The starting design is a 91-residue minibinder that lays two helices against the type IV secretion system putative lipoprotein VirB7 from the Chryseobacterium group. Every structure and effect described here is a computational prediction, not a measurement.

Target sequence: MKKIFFYLSIILLLSSCATFKNDKFIDNKLKTSSLDLINGTYNNLPFSGDGSYVRSLTNVFDRNTNMFDFKEKYEKKDLKIILKAINQNRLNVKIYEAENLLFDKNLKVKLKHDGFIYLKEKRFMLDGIPLIFGGWNIQKSRFRIDENNNLHLQSNYFFCNGILIVMSDWKTFHYNLTFEKTL

Starting design: SYLKQLYGLLEYLQTRLEVSQRMFQKAKEMIKEVEKELEEAKASGASKEEIEFLTILLIILRMARDYYKQKVEFFEEKVAETKAEIEEELQ

Predicted complex (target, then binder):
């Protein structure tokens, strides 16, 4: 009983990192009946917004590839990201370099009433041995289609580091990036 | 847009480097403090249990130091690589 509460408390604390704030204005809310608005081909690099850790669609969709292999796989390539909403809980993502298929997965998502589709894949990762050294990071991402039929990404990235339960160094980055739909 | 992406990446990597350097230094300081406590405990005839605790704590702190040293080296390398890529794009 007490151990279960302890684990639930840790999960709740970790899940509250990188939480999205309420948007005041939401146009073109995604609904079940309009999920296919997300379907299309997009450029990998944003035309609007400032990126850093999150700076491209490949950064958002392919989190299983480590940073070293990621550079080899994607950097300096002209990439096209093809999105297809299968349903309100699954998004197919394909990544191409010309005719070469580099990534093809059905990712877990959730359409919420706020008009965003939320990515539910690999949001939490451990670094080192938490509470002894290292810490954790959390990335949450959500999407909508804006008035110009482009993909608007909101992403929040949190990381922390510490020694012996003192998690003294942490930062949250907030991203608002817009990606052009090309087809 | 690629150049702007590289400047953003550089800013992130420099932030991670600074955190790693601070944590590395903090681990080194904690090691020195525990080494002093262990030496004093041995000199004063402290219990076997106290000496074992301090020894284990020192092992853990050395692991933390080594972890953050590896992070410093990693982010130094990535900062240098990103700076080189920026210079290449500016040509």
């Amino acid at each position: 009983m007490k151990k279960i509460f302890f684990y639930l408390s840790i999960i709740l604390l970790l899940s509250s990192c990188a939480t999205f704030k309420n948007d005041k204005f939401i146009d073109n809310k995604l609904k079940t009946s309009s999920l296919d608005l997300i379907n299309g081909t997009y450029n990998n690099l944003p035309f609007s917004g400032d990126g850093s850790y999150v700076r491209s669609l490949t950064n958002v969709f392919d989190r299983n590839t480590n940073m070293f292999d990621f550079k080899e796989k994607y950097e300096k390539k002209d990439l096209k990201i093809i999105l297809k909403a299968i349903n309100q809980n699954r998004l197919n993502v394909k990544i191409y370099e010309a005719e070469n298929l580099l990534f093809d997965k059905n990712l877990k998502v959730k359409l919420k009433h706020d008009g965003f589709i939320y990515l539910k894949e690999k949001r939490f990762m451990l670094d080192g041995i938490p509470l002894i050294f290292g810490g954790w990071n959390i990335q949450k991402s959500r999407f909508r289609i804006d008035e110009n039929n482009n993909l608007h990404l909101q992403s929040n990235y949190f990381f922390c580091n510490g020694i012996l339960i003192v998690m003294s160094d942490w930062k949250t980055f907030h991203y608002n990036l817009t990606f052009e739909k090309t087809l | 847009s690629y150049l702007k992406q590289l400047y953003g990446l550089l800013e992130y990597l420099q932030t991670r480097l600074e955190v790693s350097q601070r944590m590395f230094q903090k681990a080194k300081e904690m090691i020195k403090e525990v080494e002093k406590e262990l030496e004093e405990a041995k000199a004063s005839g402290a219990s076997k249990e106290e000496i074992e605790f301090l020894t284990i704590l020192l092992i853990i702190l050395r692991m933390a130091r080594d972890y953050y040293k590896q992070k410093v080296e990693f982010f130094e390398e990535k900062v240098a690589e990103t700076k080189a890529e920026i210079e290449e794009e500016l040509q």

The binder's first helix runs from the target's Glu75 and Lys76, past the loop holding Asp50 to Arg55, and on to strand residues Phe159, Asn161 and Asp169. The second helix meets the target's loops at Phe133, Ile163 and Leu164, then reaches toward its Met67 and Lys71. Each mutant is compared with the baseline, the best design so far, which at first is this one.

Ala64→Met, in the binder's second helix, is predicted to bind far more weakly. Alanine rests its methyl group against the target's Phe133, and with methionine there the model finds no reliable placement for the binder. A long side chain may not fit, though there are no new contacts to confirm this. Alanine stays.

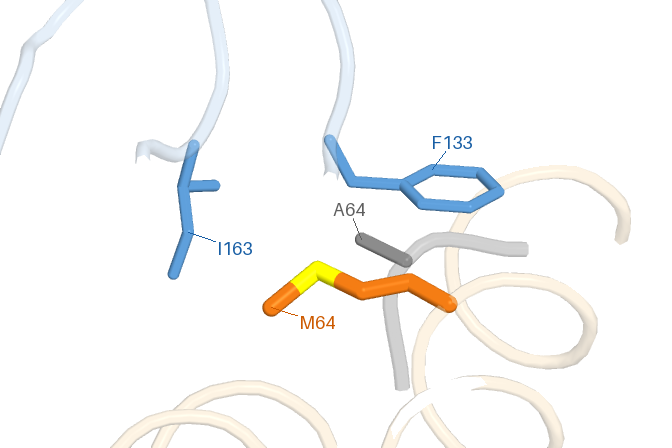
Ala64→Met beside the target's Phe133 and Ile163, with the old side chain in gray, the new one in orange and target residues in blue. Only one of the repeated predictions is pictured each time, with dashes for its possible hydrogen bonds; the text goes by what most predictions agree on, which may be fewer bonds.

Glu81→Asp, farther along that helix, scores level with the baseline. Neither acid makes a lasting contact with the target, so shortening the side chain has little to disturb. The mutation is not kept.

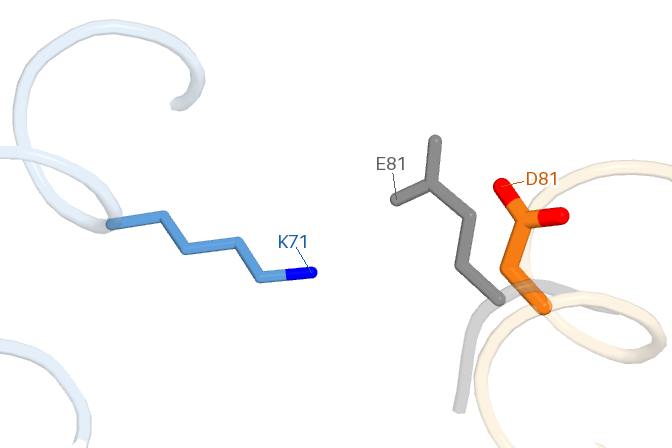
Glu81→Asp with the target's Lys71.

Leu13→Ala, in the first helix, outperforms the baseline in silico. Leucine only grazes the target's Met67, whereas alanine packs against its Phe68. Elsewhere, the binder's Lys4 gains a hydrogen bond to the backbone of target Gly49 and Gln5 meets target Leu45, although contacts with the target's Phe159, Phe173 and Lys76 are lost. A smaller side chain probably lets the helix settle differently around the aromatic ring. This mutant becomes the baseline.

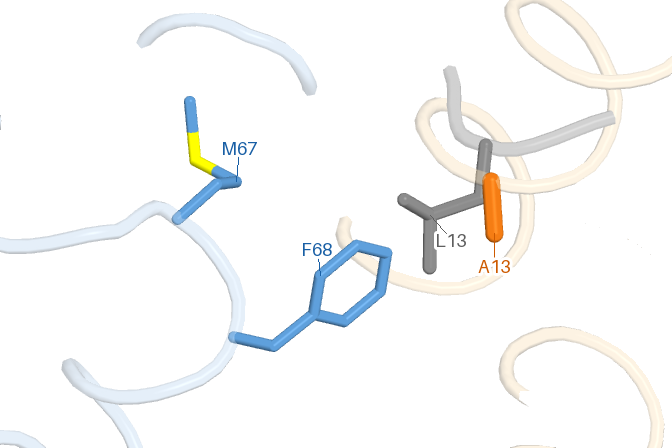
Leu13→Ala with the target's Met67 and Phe68.

Lys4→Phe, near the start of the first helix, is expected to make little difference. Lysine forms a salt bridge with the target's Asp50 as well as the bond to Gly49, and phenylalanine holds no steady contact. The lysine's interactions may be worth little, or may be offset by new ones, such as a hydrogen bond from the binder's Tyr12 to target Tyr157. Lysine is retained.

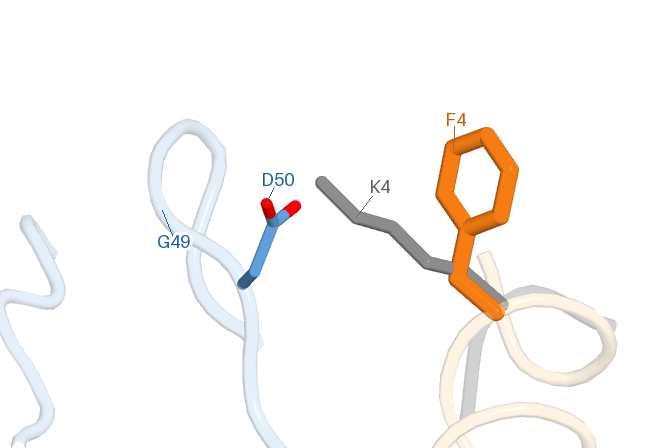
Lys4→Phe with the target's Gly49 and Asp50.

Ala64→Phe scores below the baseline. Alanine now touches the target's Phe133 and Ile163, and the ring keeps both while adding Leu164. However, the binder's Met63 loses target Phe133 and its Tyr68 loses target Ile163. Taken with the methionine result, this suggests that bulk here keeps neighboring residues from seating, so alanine remains.

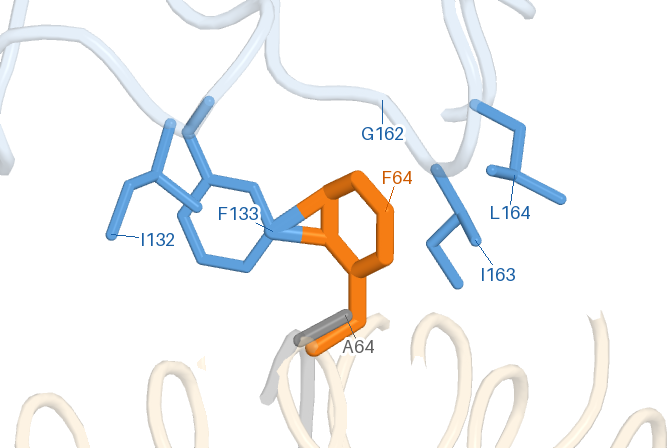
Ala64→Phe among the target's Ile132, Phe133, Gly162, Ile163 and Leu164.

With Leu9→Ser, in the first helix, predicted binding is much weaker. Leucine lies against the target's Arg55, Phe68 and Lys71, where an aromatic ring and the hydrocarbon stems of two basic residues offer a nonpolar surface. Serine touches only target Ser52, the binder shifts, and its Tyr2 and Lys4 lose contacts too. The leucine seems to hold this end of the helix in place, and it is kept.

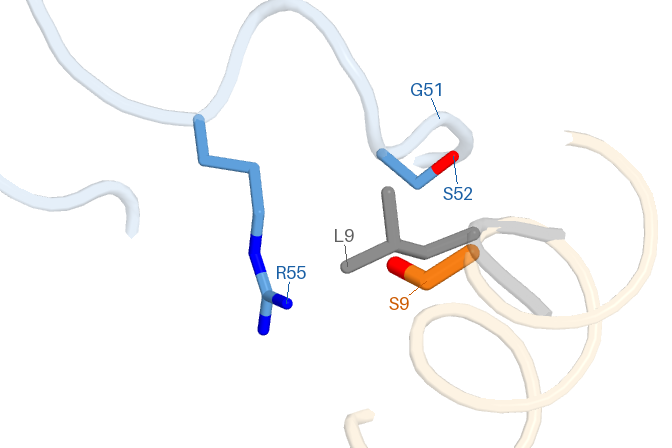
Leu9→Ser, with the old binder overlaid on the new pose, beside the target's Gly51, Ser52 and Arg55.

Tyr2→His, at the tip of the first helix, underperforms by a wide margin in silico. Tyrosine leans on the target's Glu75 and Lys76, while the smaller, more polar histidine finds no stable partner. The binder's Gln5, Leu9 and Thr15 also lose contacts, so the cost may come from a wider disturbance along the helix. The baseline is unchanged.

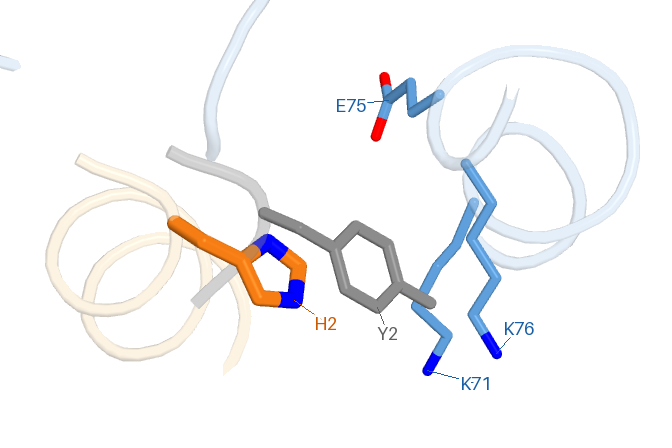
Tyr2→His with the target's Lys71, Glu75 and Lys76.

Lys78→Arg, in the second helix, is expected neither to help nor to hurt. Both residues pack against the target's Phe68, and both are long and positively charged, which probably makes them interchangeable here. Lysine stays.

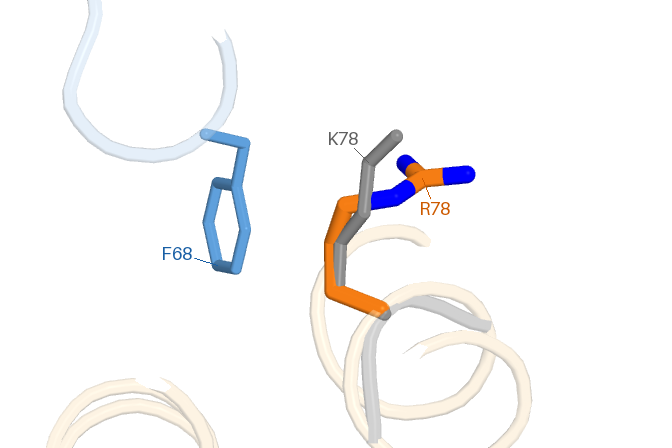
Lys78→Arg with the target's Phe68.

Glu11→Asp, in the first helix, performs on a par with the baseline in silico. Glutamate rests on the target's Ser52, which the shorter aspartate hardly reaches. That contact appears to contribute little, and the mutation is dropped.

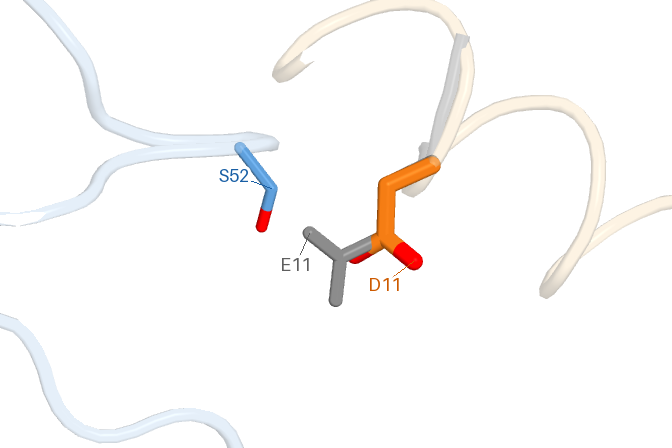
Glu11→Asp with the target's Ser52.

Thr15→Asp, one turn farther on, is predicted to bind more tightly. Threonine simply packs against the target's Tyr53. Aspartate preserves that contact, adds a hydrogen bond to the same tyrosine and forms a salt bridge with target Lys171. The binder's Arg16 also gains a hydrogen bond to target Asn161. A carboxylate suits a site offering both a hydrogen-bond donor and a positive charge, which likely explains the gain. Asp15 joins Ala13 in the new baseline.

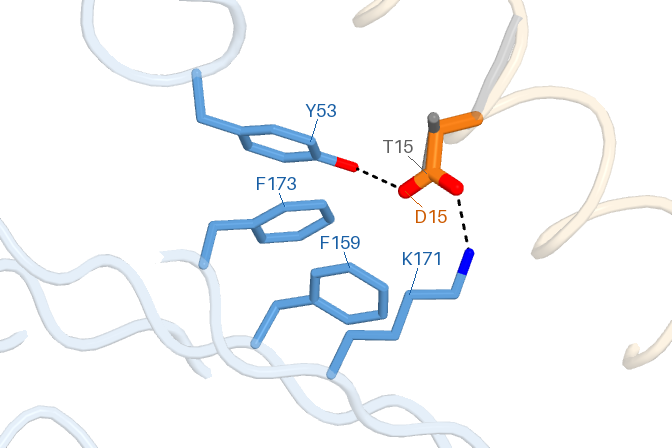
Thr15→Asp with the target's Tyr53, Phe159, Lys171 and Phe173.

Next door, Arg16→Phe is expected to hurt. Arginine packs against the target's Tyr53 and hydrogen bonds to its Asn161. Phenylalanine keeps Tyr53 and adds target Phe159 but cannot make the bond, and the backbone of binder Gly8 and Tyr12 loses its hydrogen bonds to target Ser52. The extra aromatic packing apparently fails to repay these combined losses, so arginine is retained.

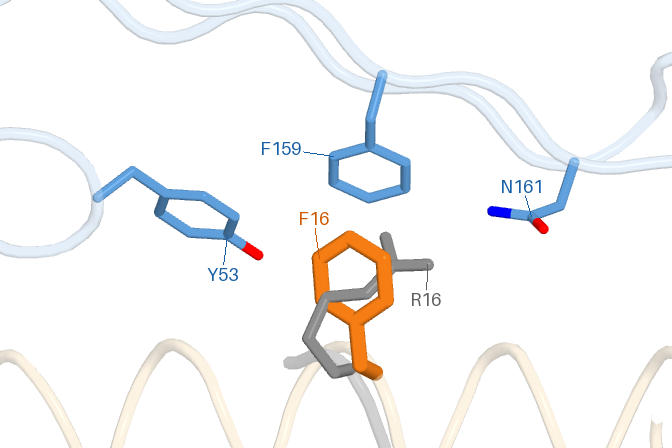
Arg16→Phe with the target's Tyr53, Phe159 and Asn161.

Tyr12→Met, also in the first helix, scores about the same as the baseline. Methionine reproduces tyrosine's packing against the target's Tyr53, Met67 and Phe68, and the backbone bond to Ser52 survives. The site seems to accept a large nonpolar side chain with or without a ring. Meanwhile the binder's Arg16 trades its hydrogen bond to target Asn161 for one to Tyr157. Tyrosine stays.

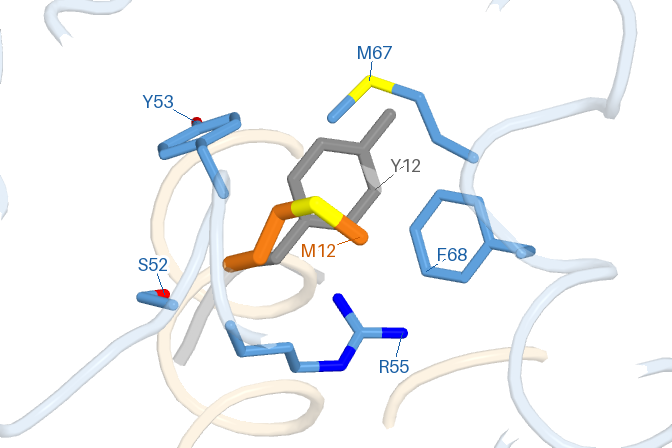
Tyr12→Met with the target's Ser52, Tyr53, Arg55, Met67 and Phe68.

Ser1→Gly leaves predicted binding essentially unchanged. Either residue at the binder's amino terminus just brushes the target's Leu45, so the serine side chain probably does little. The baseline stands.

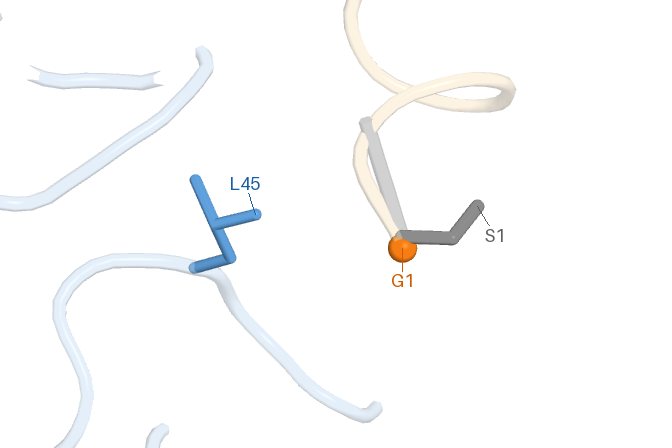
Ser1→Gly with the target's Leu45.

Tyr2→Leu matches the baseline in silico. Tyrosine here packs against the target's Lys71, Glu75 and Lys76, and leucine maintains none of these contacts. Histidine also let go of the target yet fared far worse, so lost packing alone cannot account for that result. Leucine's greater tendency to form a helix could matter, as could the addition of Asp15 since then, but the contacts do not settle it. Tyrosine is kept.

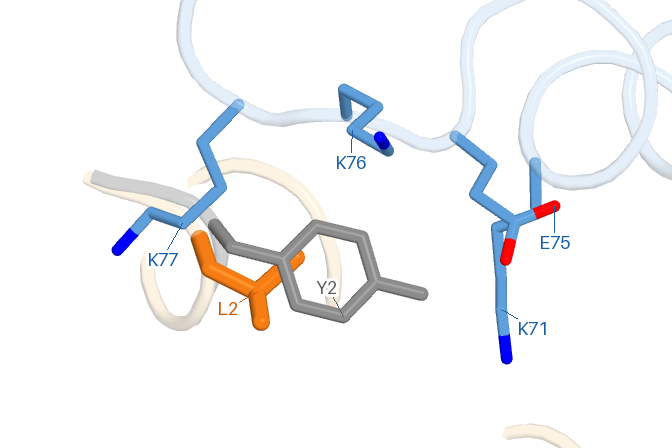
Tyr2→Leu with the target's Lys71, Glu75, Lys76 and Lys77.

For Phe74→Tyr, in the second helix, no real change in binding is predicted. Both rings pack against the target's Phe68, and the added hydroxyl gains no hydrogen bond across the interface. The shared ring presumably does the work, and phenylalanine remains.

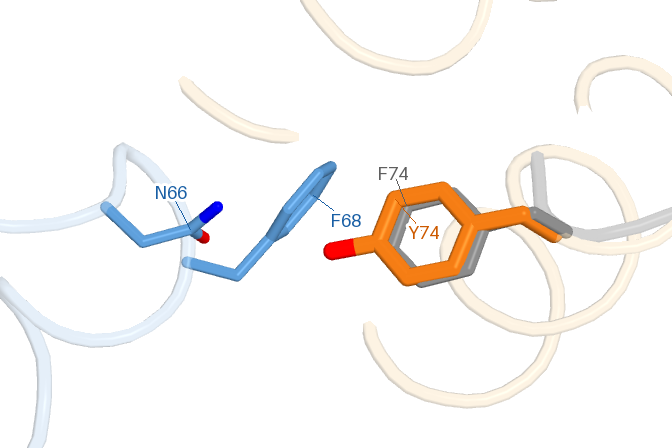
Phe74→Tyr with the target's Asn66 and Phe68.

Leu9→Asn scores below the baseline. Asparagine hydrogen bonds to the target's Arg55 but gives up leucine's packing on Arg55 and Phe68, and the binder's backbone bonds to target Ser52 disappear. Like serine, it suggests that a polar group is a poor substitute for nonpolar bulk at this spot. Leucine stays.

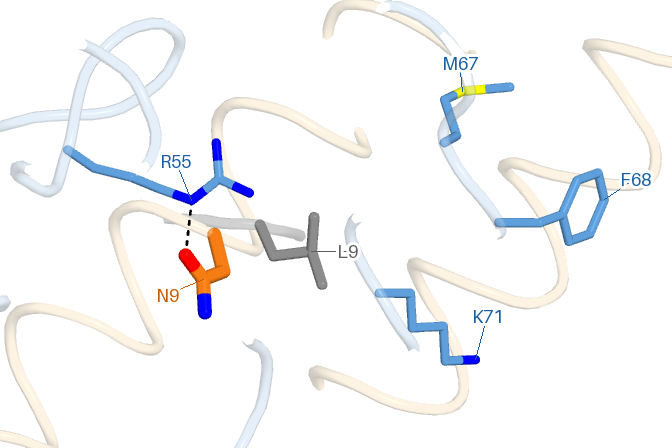
Leu9→Asn with the target's Arg55, Met67, Phe68 and Lys71.

Met63→Asp, in the second helix, is expected to be roughly neutral. Methionine packs against the target's Phe133, while aspartate makes only glancing contact. The binder's Ala64 and Tyr67 also cover that ring, which may make the methionine dispensable. The mutation is not adopted.

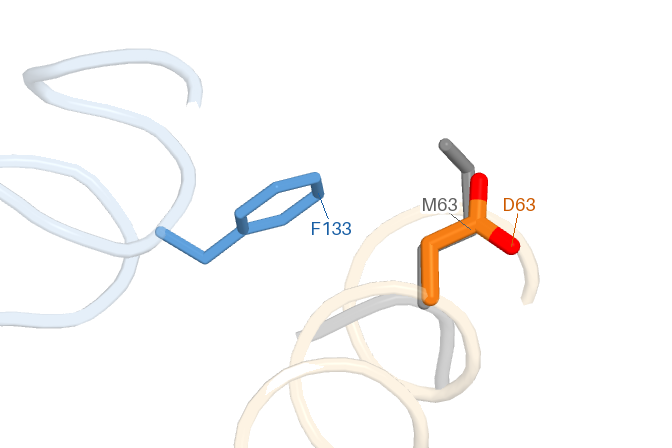
Met63→Asp with the target's Phe133.

The best design overall carries Leu13→Ala and Thr15→Asp. It is predicted to bind much more tightly than the starting design, and its interface is modelled with confidence.

Final design: SYLKQLYGLLEYAQDRLEVSQRMFQKAKEMIKEVEKELEEAKASGASKEEIEFLTILLIILRMARDYYKQKVEFFEEKVAETKAEIEEELQ

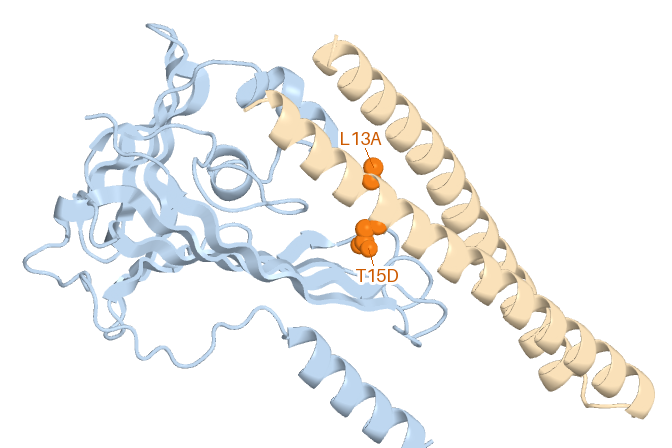
The whole final complex, with the target in pale blue, the binder in pale orange and the side chains that differ from the start as orange spheres.

For this target, the predictions favor a close nonpolar fit around its Phe68. On the binder, that means leucine at position 9, a large nonpolar residue such as tyrosine or methionine at 12, and a small alanine at 13, with an aromatic ring at 74 and lysine or arginine at 78 alongside. Around the target's Tyr53 they favor polar partners: aspartate at binder position 15, which also reaches target Lys171, and arginine at 16.

At the target's Phe133 and Ile163, the preference is for alanine at binder position 64. The binder's Val19, Met23, Tyr67 and Tyr68 also pack in this region, and its Arg22 pairs with target Asp169, though none of these was varied. Binder positions 1, 4, 11, 63 and 81 tolerate the substitutions tried, and position 2 accepts tyrosine or leucine. The predictions argue against bulk at 64 or a return to leucine at 13, small polar residues at 9, phenylalanine at 16 and histidine at 2.